# Varying an antibody against ribosome hibernation promoting factor

One glutamate stood out on a helix of the target, ribosome hibernation promoting factor from Planctomycetota. The starting antibody Fv cradled it with hydrogen bonds from the backbone of its CDR-H3 loop.

Target: MSARHGTLSETTQSKIHAKVEKLTRFFDRVKAIDVTVDLEHRDAPSVDIRVLAESKNDFVASEKAEELLTAVDAVIHKLEQQMRKHKEKIQDRHRSPGSRQPDSPDISEEASL

Starting design: VH: QVQLQESGPGLVKPSETLSLTCTVSGFSIFGGLWHWVRQAPGKGLEWLGVIDDEGRPGYNTPFTSRLTISVDTSKNQFSLKLSSVTAADTAVYYCAYLALIQNTHWGQGTLVTVSS VL: EIVLTQSPDFQSVTPKEKVTITCRASLSEGSNLHWYQQKPDQSPKLLIKHASTLVSGIPSRFSGSGSGTDFTLTINSLEAEDAATYYCQQLSKSPLTFGQGTKLEIK

Computed backbone of the complex, before any changes:
């Protein structure tokens, strides 16, 4: 985790890390979860989160909000939706008859824990 | 400081259901992933499964037909039920917070013996 | 499933010596590997996270290295209190798996 234009307390960092740990339920060769916080506008902090997977699929989301932890929650929600959508797309393709051309999945949404 | 504590019966009869509860304190269960791990006497560690705060579980393959993990957010607890137990299920059972980003935390473990 | 194979299974060691334990993964896992110490009748204690990050409160004689498939735990000057079983754990892919363990005893 990194912060720009400011610093985060140990307590705030711990809270952010705890919220981000939920993304690890999608363990499918996750290499890293990168969190960047930008405090340039203290009344609207921004949060960027990138999930790096070995399958060459990355999930990226960003958000800003009046409160930092609210922005974190919003980004996590966006990432969970991306991962779920990708999993559903892969499952629908495998359920389809073999005559269908597969969709071109560009995100990983594996939630097999 | 995160603390986890296992509770439940230490003796279970064969064919019955092993039931354990983990009480989490010092941290809200609304974060991270919550795990069960066991260790048979003199053996290594075996991961059983995981649950998130929304009640979505993941199970290790050998246990998918017998294992249920659940969460009760109002009590800050998560639980394990293992059905149709045999002597091979005798082990120390740990609840754990197994984390990629943060430090891991383990309960002290509870021995469950499967014996008639 | 990622299989973790530790070496050695067992080692009897003289105090003050350097000890090296290896953990090899069947598939590349980057640096998502933790090391634990477990003493009899105790839960596992986290020593090293992310292959090489020493956990706060753990003596500096412990260190970890490696990435991908080959990982090493090193104890630079063994103390009598380090007699224990050591486990590696991968957190890269479900199911989460542990190495089979390495038992260290004092000569």
């Amino acid at each position: 985790m990194s912060a720009r234009h400011g610093t985060l307390s140990e307590t705030t960092q711990s809270k952010i890390h705890a919220k981000v740990e939920k993304l690890t339920r999608f363990f499918d060769r996750v290499k890293a979860i990168d969190v960047t916080v930008d405090l340039e506008h203290r009344d609207a902090p921004s949060v960027d989160i990138r999930v790096l997977a070995e399958s060459k699929n990355d999930f990226v989301a960003s958000e800003k909000a009046e409160e930092l932890l609210t922005a974190v929650d919003a980004v996590i929600h966006k990432l969970e939706q991306q991962m779920r959508k990708h999993k559903e797309k892969i499952q629908d393709r495998h359920r389809s008859p073999g005559s269908r051309q597969p969709d071109s999945p560009d995100i990983s949404e594996e939630a097999s824990l | 400081q995160v603390q986890l504590q296992e509770s439940g019966p230490g003796l279970v009869k064969p064919s019955e259901t092993l039931s354990l509860t983990c009480t989490v304190s010092g941290f809200s269960i609304f974060g991270g992933l919550w795990h069960w791990v066991r260790q048979a006497p003199g053996k290594g560690l075996e991961w059983l499964g995981v649950i998130d705060d929304e009640g979505r579980p993941g199970y290790n393959t050998p246990f998918t037909s017998r294992l249920t993990i659940s969460v009760d957010t109002s009590k800050n607890q998560f639980s394990l039920k293992l059905s149709s137990v045999t002597a091979a299920d005798t082990a120390v059972y740990y609840c754990a917070y197994l984390a990629l980003i943060q430090n891991t935390h383990w309960g002290q473990g509870t021995l469950v013996t499967v014996s008639s | 499933e990622i299989v973790l194979t530790q070496s050695p299974d067992f080692q009897s060691v003289t105090p003050k010596e350097k000890v090296t334990i290896t953990c090899r993964a069947s598939l590349s896992e980057g640096s998502n590997l933790h090391w634990y110490q477990q003493k009899p009748d105790q839960s596992p204690k986290l020593l090293i996270k992310h292959a090489s990050t020493l956990v706060s409160g753990i003596p500096s004689r412990f260190s970890g290295s490696g990435s991908g498939t080959d990982f090493t735990l090193t104890i630079n000057s063994l103390e009598a209190e380090d007699a224990a079983t050591y486990y590696c754990q991968q957190l890269s892919k479900s199911p989460l798996t542990f190495g089979q363990g390495t038992k260290l005893e004092i000569k």

That glutamate was target Glu21. Nearby, acidic CDR-H2 residues paired with target Lys22 and Arg25, while the light chain met the target loop from Asp28 to Val30. Antibody residues are marked heavy or light, and all others belong to the target. Numbering is sequential along each chain and follows no antibody scheme.

Every structure and outcome here was computed, and none was tested by experiment. Each trial mutated the best design so far, the incumbent, and was judged against it.

Trial 1. Here heavy p.Ile101Phe, in CDR-H3, was examined, and predicted binding was greatly enhanced. Isoleucine had rested against target His17 and Glu21. Phenylalanine kept both the packing and the backbone hydrogen bond with Glu21, left His17, and reached Val30, Lys31, Ala32 and Ile33. Its broad ring probably filled the space between the helix and the neighbouring strand better than the smaller, branched side chain. This variant became the incumbent.

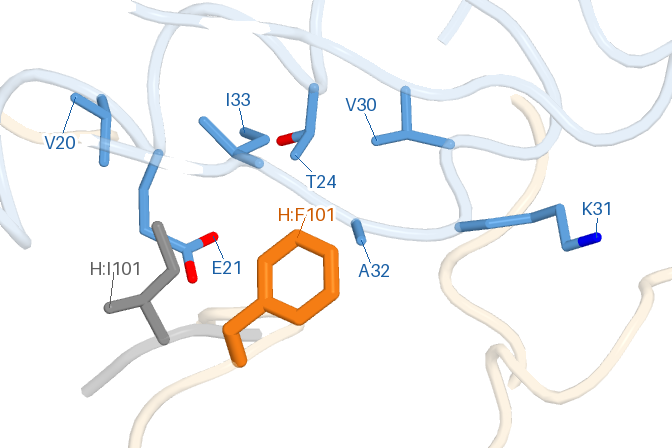
Heavy p.Ile101Phe, with the old side chain in gray, the new one in orange, and target residues including Glu21 and Val30 to Ile33 in blue. These views use one predicted model apiece and draw its polar contacts as dashes; some don't hold up in repeat predictions, and the text doesn't count them.

Trial 2. A quick pass on heavy p.Pro57Asn, in CDR-H2, left predicted binding about the same. Proline had made no lasting contact, and asparagine only grazed target Ser108. Next door, heavy Arg56 lost its backbone hydrogen bond to Arg25 at no evident net cost. The incumbent stayed.

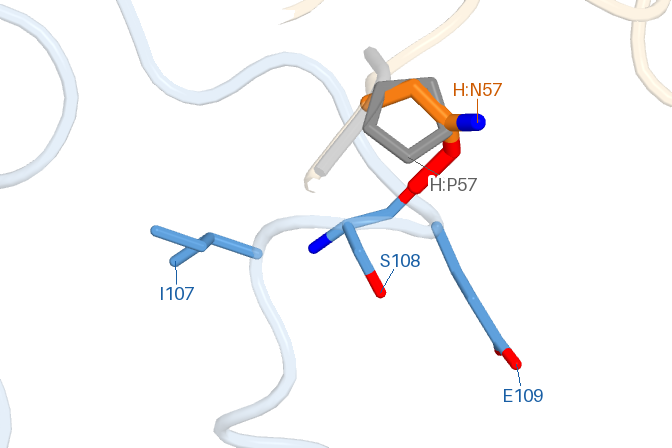
Heavy p.Pro57Asn with target Ile107, Ser108 and Glu109.

Trial 3. Modelled binding after heavy p.Tyr97His, light p.Glu29Arg and light p.Asn32Asp was far worse than the incumbent's. Heavy Tyr97 had brushed target Ala18 and Glu21. In CDR-L1, light Glu29 had skimmed target Glu54, and light Asn32 had hydrogen-bonded to the Val30 backbone. The variant could not be placed reliably on the target, so its contacts offered no explanation.

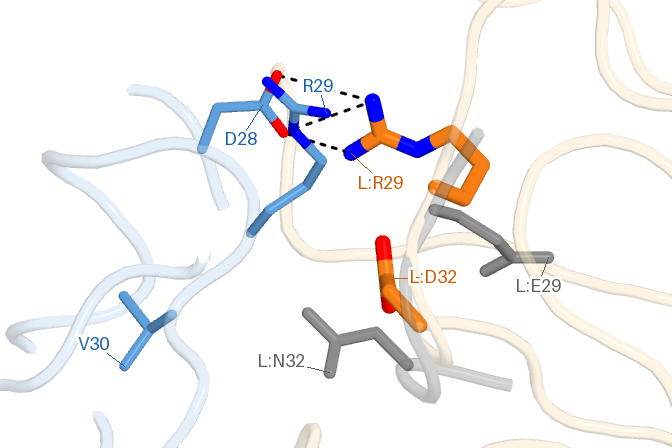
Light p.Glu29Arg and light p.Asn32Asp with target Asp28, Arg29 and Val30.

Trial 4. This trial examined heavy p.Ala99His, light p.Gly30Lys and light p.Ser92Ile, which together sharply diminished predicted binding. Heavy Ala99 had sat against target Glu21, light Gly30 had lightly touched target Glu54, and light Ser92 had bonded to Arg29, backbone to backbone. Each mutation enlarged a small residue, so crowding was plausible, but there was no dependable pose to confirm it.

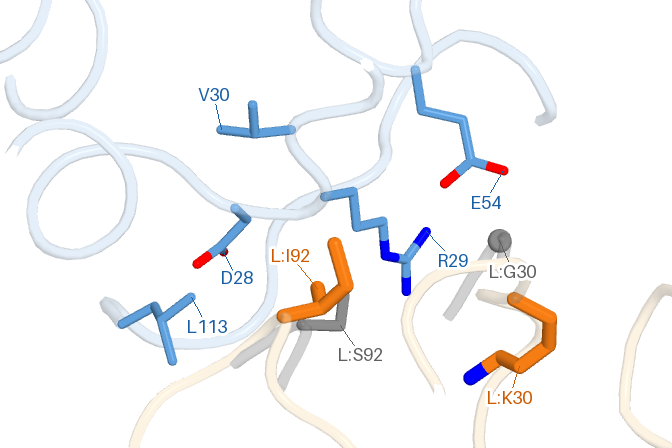
Light p.Ser92Ile and light p.Gly30Lys, overlaid on the earlier design's pose, with target Asp28, Arg29, Val30 and Glu54.

Trial 5. A quick look at light p.Asn32Trp suggested that it hurt computed binding. Tryptophan still hydrogen-bonded to the target Val30 backbone, but the antibody shifted. Heavy Tyr97 settled against Ala18, while heavy Ala99 lost its packing with Glu21 and heavy Phe101 came away from Val30 and Lys31. Making room for a bulky ring in CDR-L1 apparently disturbed the fit of CDR-H3.

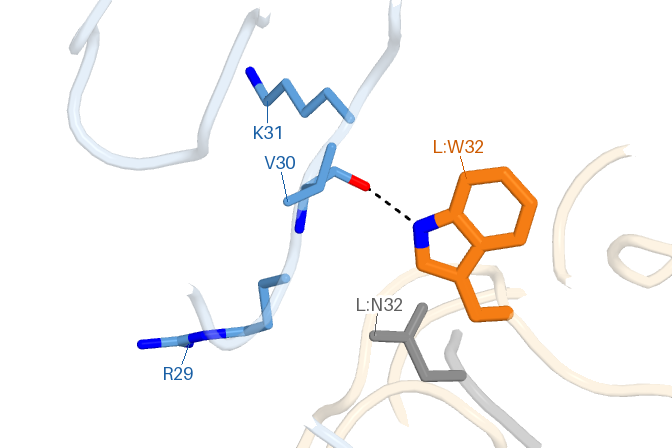
Light p.Asn32Trp with target Arg29, Val30 and Lys31.

Trial 6. With heavy p.Leu33Glu, heavy p.Arg56Asp and heavy p.Gln102Leu, expected binding fell far below the incumbent's. Heavy Leu33 had lain against target Lys22 and Arg25, and heavy Gln102 had bonded to the His17 backbone. Heavy Arg56, though close to positive charges, had touched Phe26 and formed a salt bridge with Glu80. Adding acids near a basic patch might look attractive, but this combination gave no trustworthy pose, and no single mutation could be blamed.

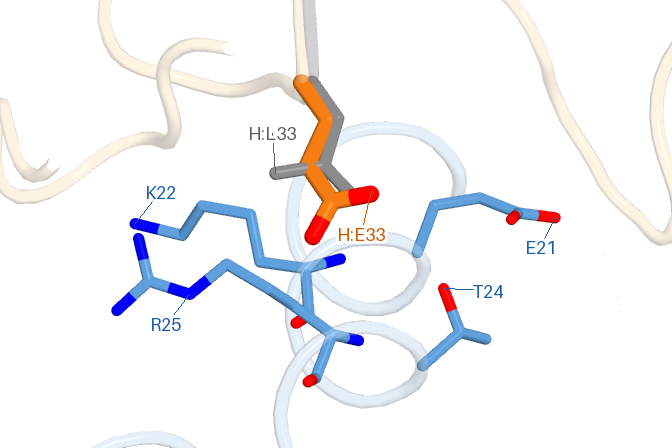
Heavy p.Leu33Glu, overlaid on the earlier design's pose, with target Glu21, Lys22, Thr24 and Arg25.

Trial 7. Here the mutation was heavy p.Leu33Ile, in CDR-H1, and predicted binding was diminished. Isoleucine lay against target Lys22 and Arg25 as leucine had, but neighbouring heavy Gly32 lost its hydrogen bond to the Ala18 backbone. Isoleucine branches closer to the main chain, which may have nudged the loop out of alignment.

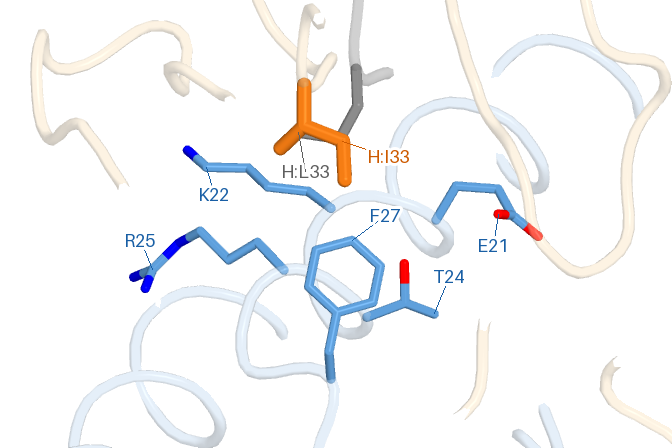
Heavy p.Leu33Ile with target Glu21, Lys22, Thr24 and Arg25.

Trial 8. A quick pass on light p.Asn32Ile showed a large loss in modelled binding. Isoleucine has no polar side-chain group to replace asparagine's hydrogen bond to the target Val30 backbone, and it made only glancing contact there. Heavy Ala99 also lost its packing against Glu21. This exposed stretch of target backbone seemed to need a polar partner.

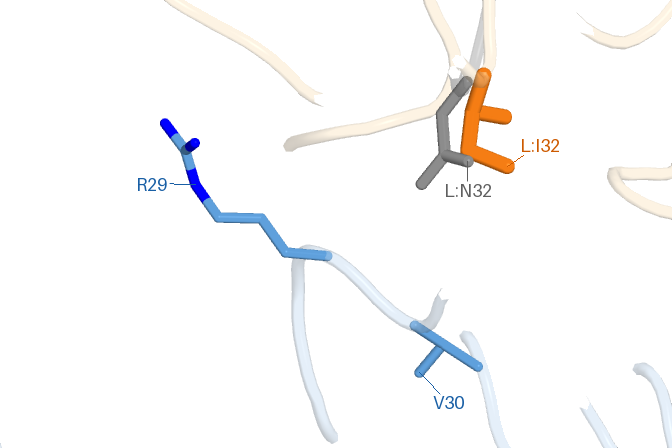
Light p.Asn32Ile with target Arg29 and Val30.

Trial 9. After heavy p.Leu33Trp, heavy p.Arg56Ser and light p.Ser94Gly, binding was predicted to be far weaker than the incumbent's. Tryptophan may have been too large for leucine's place against target Lys22 and Arg25, and serine could not reproduce arginine's salt bridge with Glu80. Light Ser94 had only skimmed the target's C-terminal tail. With no reliable structure for the variant, the cause remained uncertain.

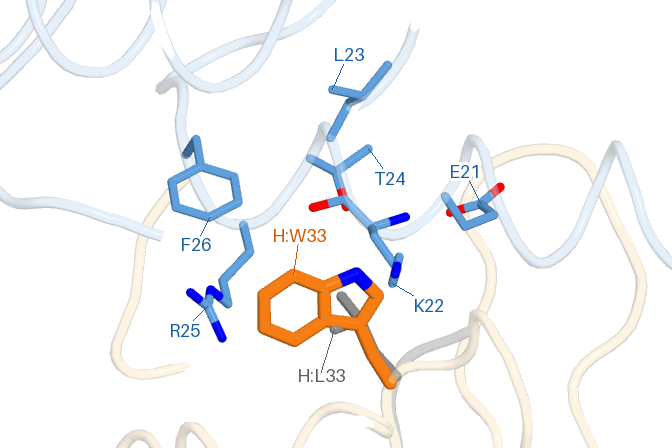
Heavy p.Leu33Trp, overlaid on the earlier design's pose, with target Glu21 to Phe26.

Trial 10. Here light p.Asn32Asp was examined alone, and it reduced predicted binding. Aspartate hydrogen-bonded to the backbone of target Arg29 as well as Val30 and leaned against Arg29, while heavy Phe101 picked up Thr24. However, light Ser92 lost its backbone bond to Arg29. That loss, or the cost of partly burying a charge, may have outweighed the added contacts.

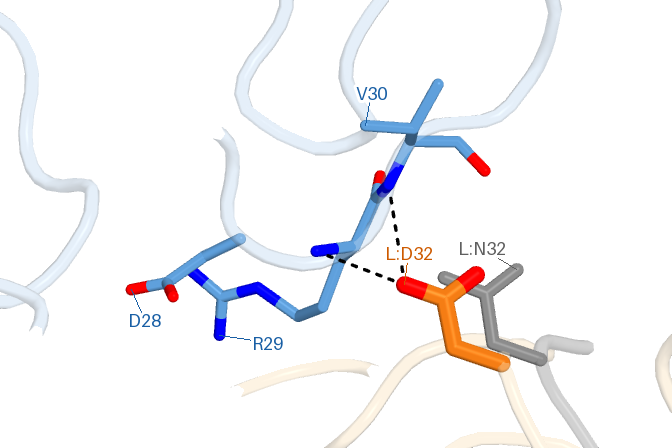
Light p.Asn32Asp with target Asp28, Arg29 and Val30.

Trial 11. A check of heavy p.Pro57Asn, light p.Leu27Arg and light p.Ser94Asp indicated that they helped computed binding. In a shifted pose, light Asp94 in CDR-L3 traded serine's faint contact with the target's tail for a salt bridge with Arg25. Heavy Asn57 only grazed Arg25, and light Arg27 gave up leucine's slight touch on Arg29. Heavy Gly32 and heavy Arg56 lost backbone hydrogen bonds, but heavy Glu54 escaped the like charge of target Glu80. The salt bridge was a plausible contributor, though no variant isolated it. All three mutations were carried forward.

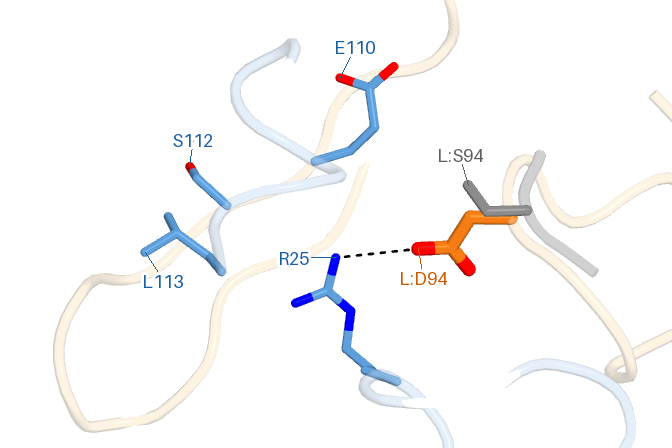
Light p.Ser94Asp with target Arg25, Glu110, Ser112 and Leu113.

Trial 12. Predicted binding after heavy p.Arg56Asp, heavy p.Tyr59Asn and heavy p.Leu100His was worse than that of the new incumbent. Heavy Asp56 paired with target Arg25, giving up arginine's contacts with Phe26 and Glu80, while heavy position 59 stayed off the interface. Heavy His100 added a side-chain hydrogen bond and packing with Glu21, but heavy Phe101 lost its hold on that glutamate, and heavy Glu54 lost its salt bridge with Lys22. Despite backbone bonds gained elsewhere, the exchange appeared to cost more than it returned.

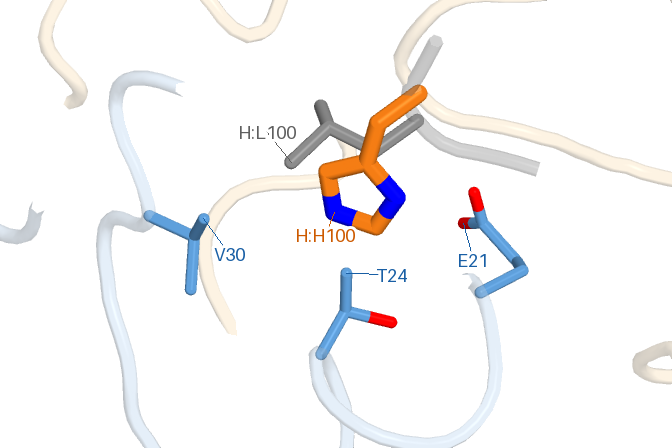
Heavy p.Leu100His with target Glu21, Thr24 and Val30.

Trial 13. This trial examined heavy p.Leu100Pro, which greatly diminished modelled binding. Leucine had rested against target Thr24 and offered a backbone hydrogen bond to Glu21. Proline lacks the amide hydrogen for such a bond and restricts the shape of a loop. Either could account for the result, although the variant could not be positioned with any certainty.

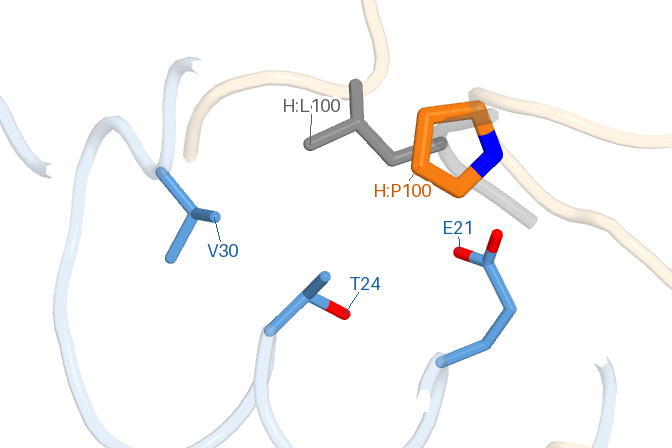
Heavy p.Leu100Pro with target Glu21, Thr24 and Val30.

Trial 14. A quick pass on light p.Asp94Tyr showed a gain in predicted binding. Tyrosine replaced the salt bridge to target Arg25 with packing, an arrangement that suits an aromatic ring and arginine's flat, charged tip. Heavy Gly32 regained its backbone bond to Ala18, and the heavy Asn57 backbone bonded to Arg25. These gains seemed to outweigh the loss of heavy Leu33's contact with Arg25 and light Lys93's salt bridge with Asp28. The variant became the incumbent.

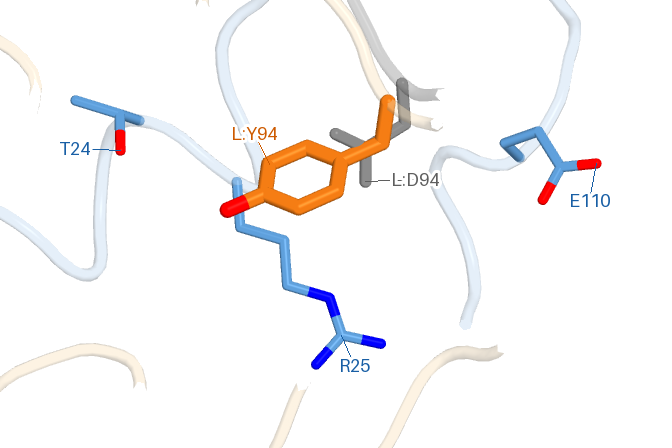
Light p.Asp94Tyr with target Thr24, Arg25 and Glu110.

Trial 15. With heavy p.Glu54Trp, heavy p.Asn57Leu and heavy p.Gln102Tyr, computed binding was far poorer than the incumbent's. Heavy Glu54 had formed a salt bridge with target Lys22, the heavy Asn57 backbone had bonded to Arg25, and heavy Gln102 had contacted His17 and Glu21. More hydrophobic side chains may have suited this charged helix poorly, but no credible pose emerged to show how.

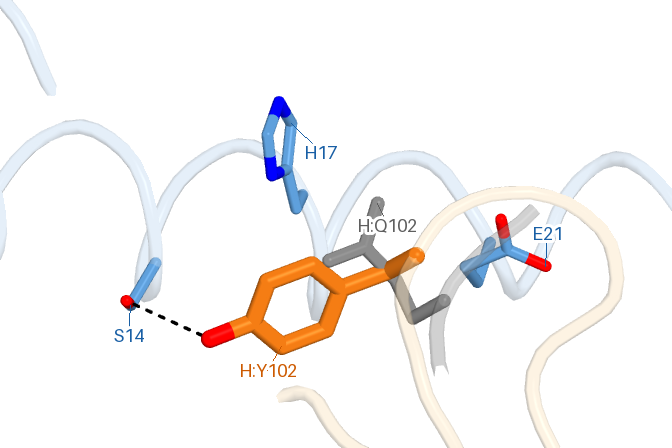
Heavy p.Gln102Tyr with target Ser14, His17 and Glu21.

Trial 16. Here heavy p.Arg56Lys, heavy p.Leu100His and light p.Asn32Met were examined, and predicted binding dropped steeply. Lysine kept arginine's charge but lost its salt bridge with target Glu80 and its packing with Phe26. Methionine could not keep asparagine's hydrogen bond to Val30. As in trial 12, histidine engaged Glu21 while heavy Phe101 lost its packing there, hinting at competition between the neighbours. The individual effects could not be separated.

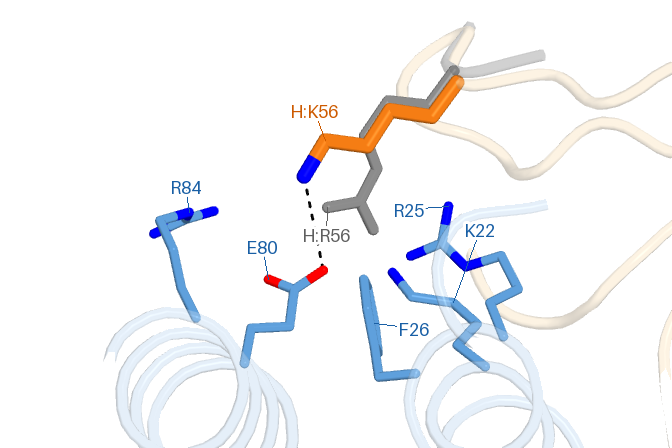
Heavy p.Arg56Lys with target Lys22, Arg25, Phe26, Glu80 and Arg84.

Trial 17. A look at heavy p.Asn57Thr, heavy p.Tyr97Arg and heavy p.Leu100Val suggested severe harm to modelled binding. Valine preserved leucine's contacts with target Glu21 and Thr24, and heavy Arg97 only brushed Ala18. The pose moved, however, and the backbone at heavy position 57 bonded to Leu113 instead of Arg25. Heavy Val50 came off Arg25 and heavy Arg56 off Phe26, so a loosened CDR-H2 may have been responsible.

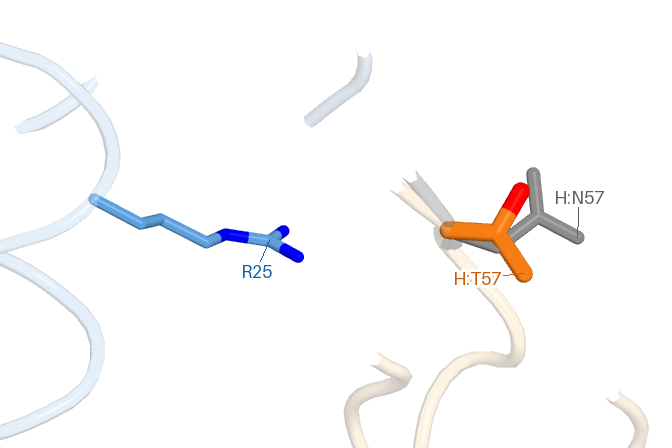
Heavy p.Asn57Thr with target Arg25.

The best design overall came from trial 14. Relative to the start, it carried heavy p.Ile101Phe, heavy p.Pro57Asn, light p.Leu27Arg and light p.Ser94Tyr. Its predicted binding was far better, and its interface was modelled with confidence.

Final design: VH: QVQLQESGPGLVKPSETLSLTCTVSGFSIFGGLWHWVRQAPGKGLEWLGVIDDEGRNGYNTPFTSRLTISVDTSKNQFSLKLSSVTAADTAVYYCAYLALFQNTHWGQGTLVTVSS VL: EIVLTQSPDFQSVTPKEKVTITCRASRSEGSNLHWYQQKPDQSPKLLIKHASTLVSGIPSRFSGSGSGTDFTLTINSLEAEDAATYYCQQLSKYPLTFGQGTKLEIK

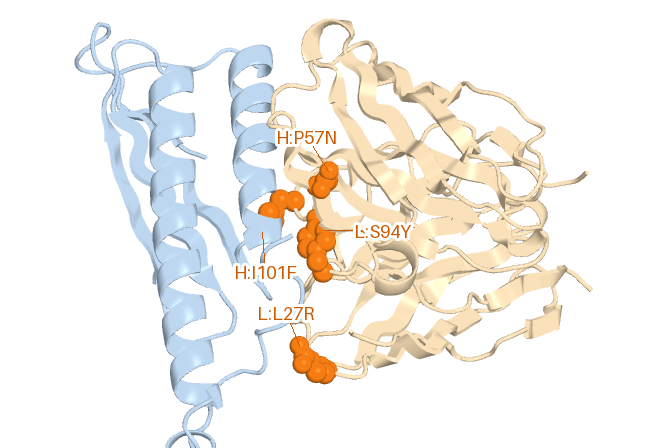
The whole final complex, with the target in pale blue, the antibody in pale orange and the side chains that differ from the start as orange spheres.

Against this target, the predictions favored a CDR-H3 whose backbone, at heavy positions 100 to 102, could hydrogen-bond to Glu21, with heavy Phe101 reaching across to Val30 through Ile33. They preferred tyrosine to aspartate at light position 94, against Arg25, and leucine to isoleucine at heavy position 33, beside Lys22. At light position 32 they favored small, neutral, polar asparagine facing the Val30 backbone. The best design also kept acidic heavy Asp53 and heavy Glu54 at Lys22, and heavy Arg56 spanning Phe26 and Glu80, though none of these was tested alone.

The predictions argued against proline at heavy position 100 and against bulky, hydrophobic or acidic replacements for light Asn32. More broadly, they tended to disfavor mutations that kept or added a local contact while loosening the hold of CDR-H3 on Glu21.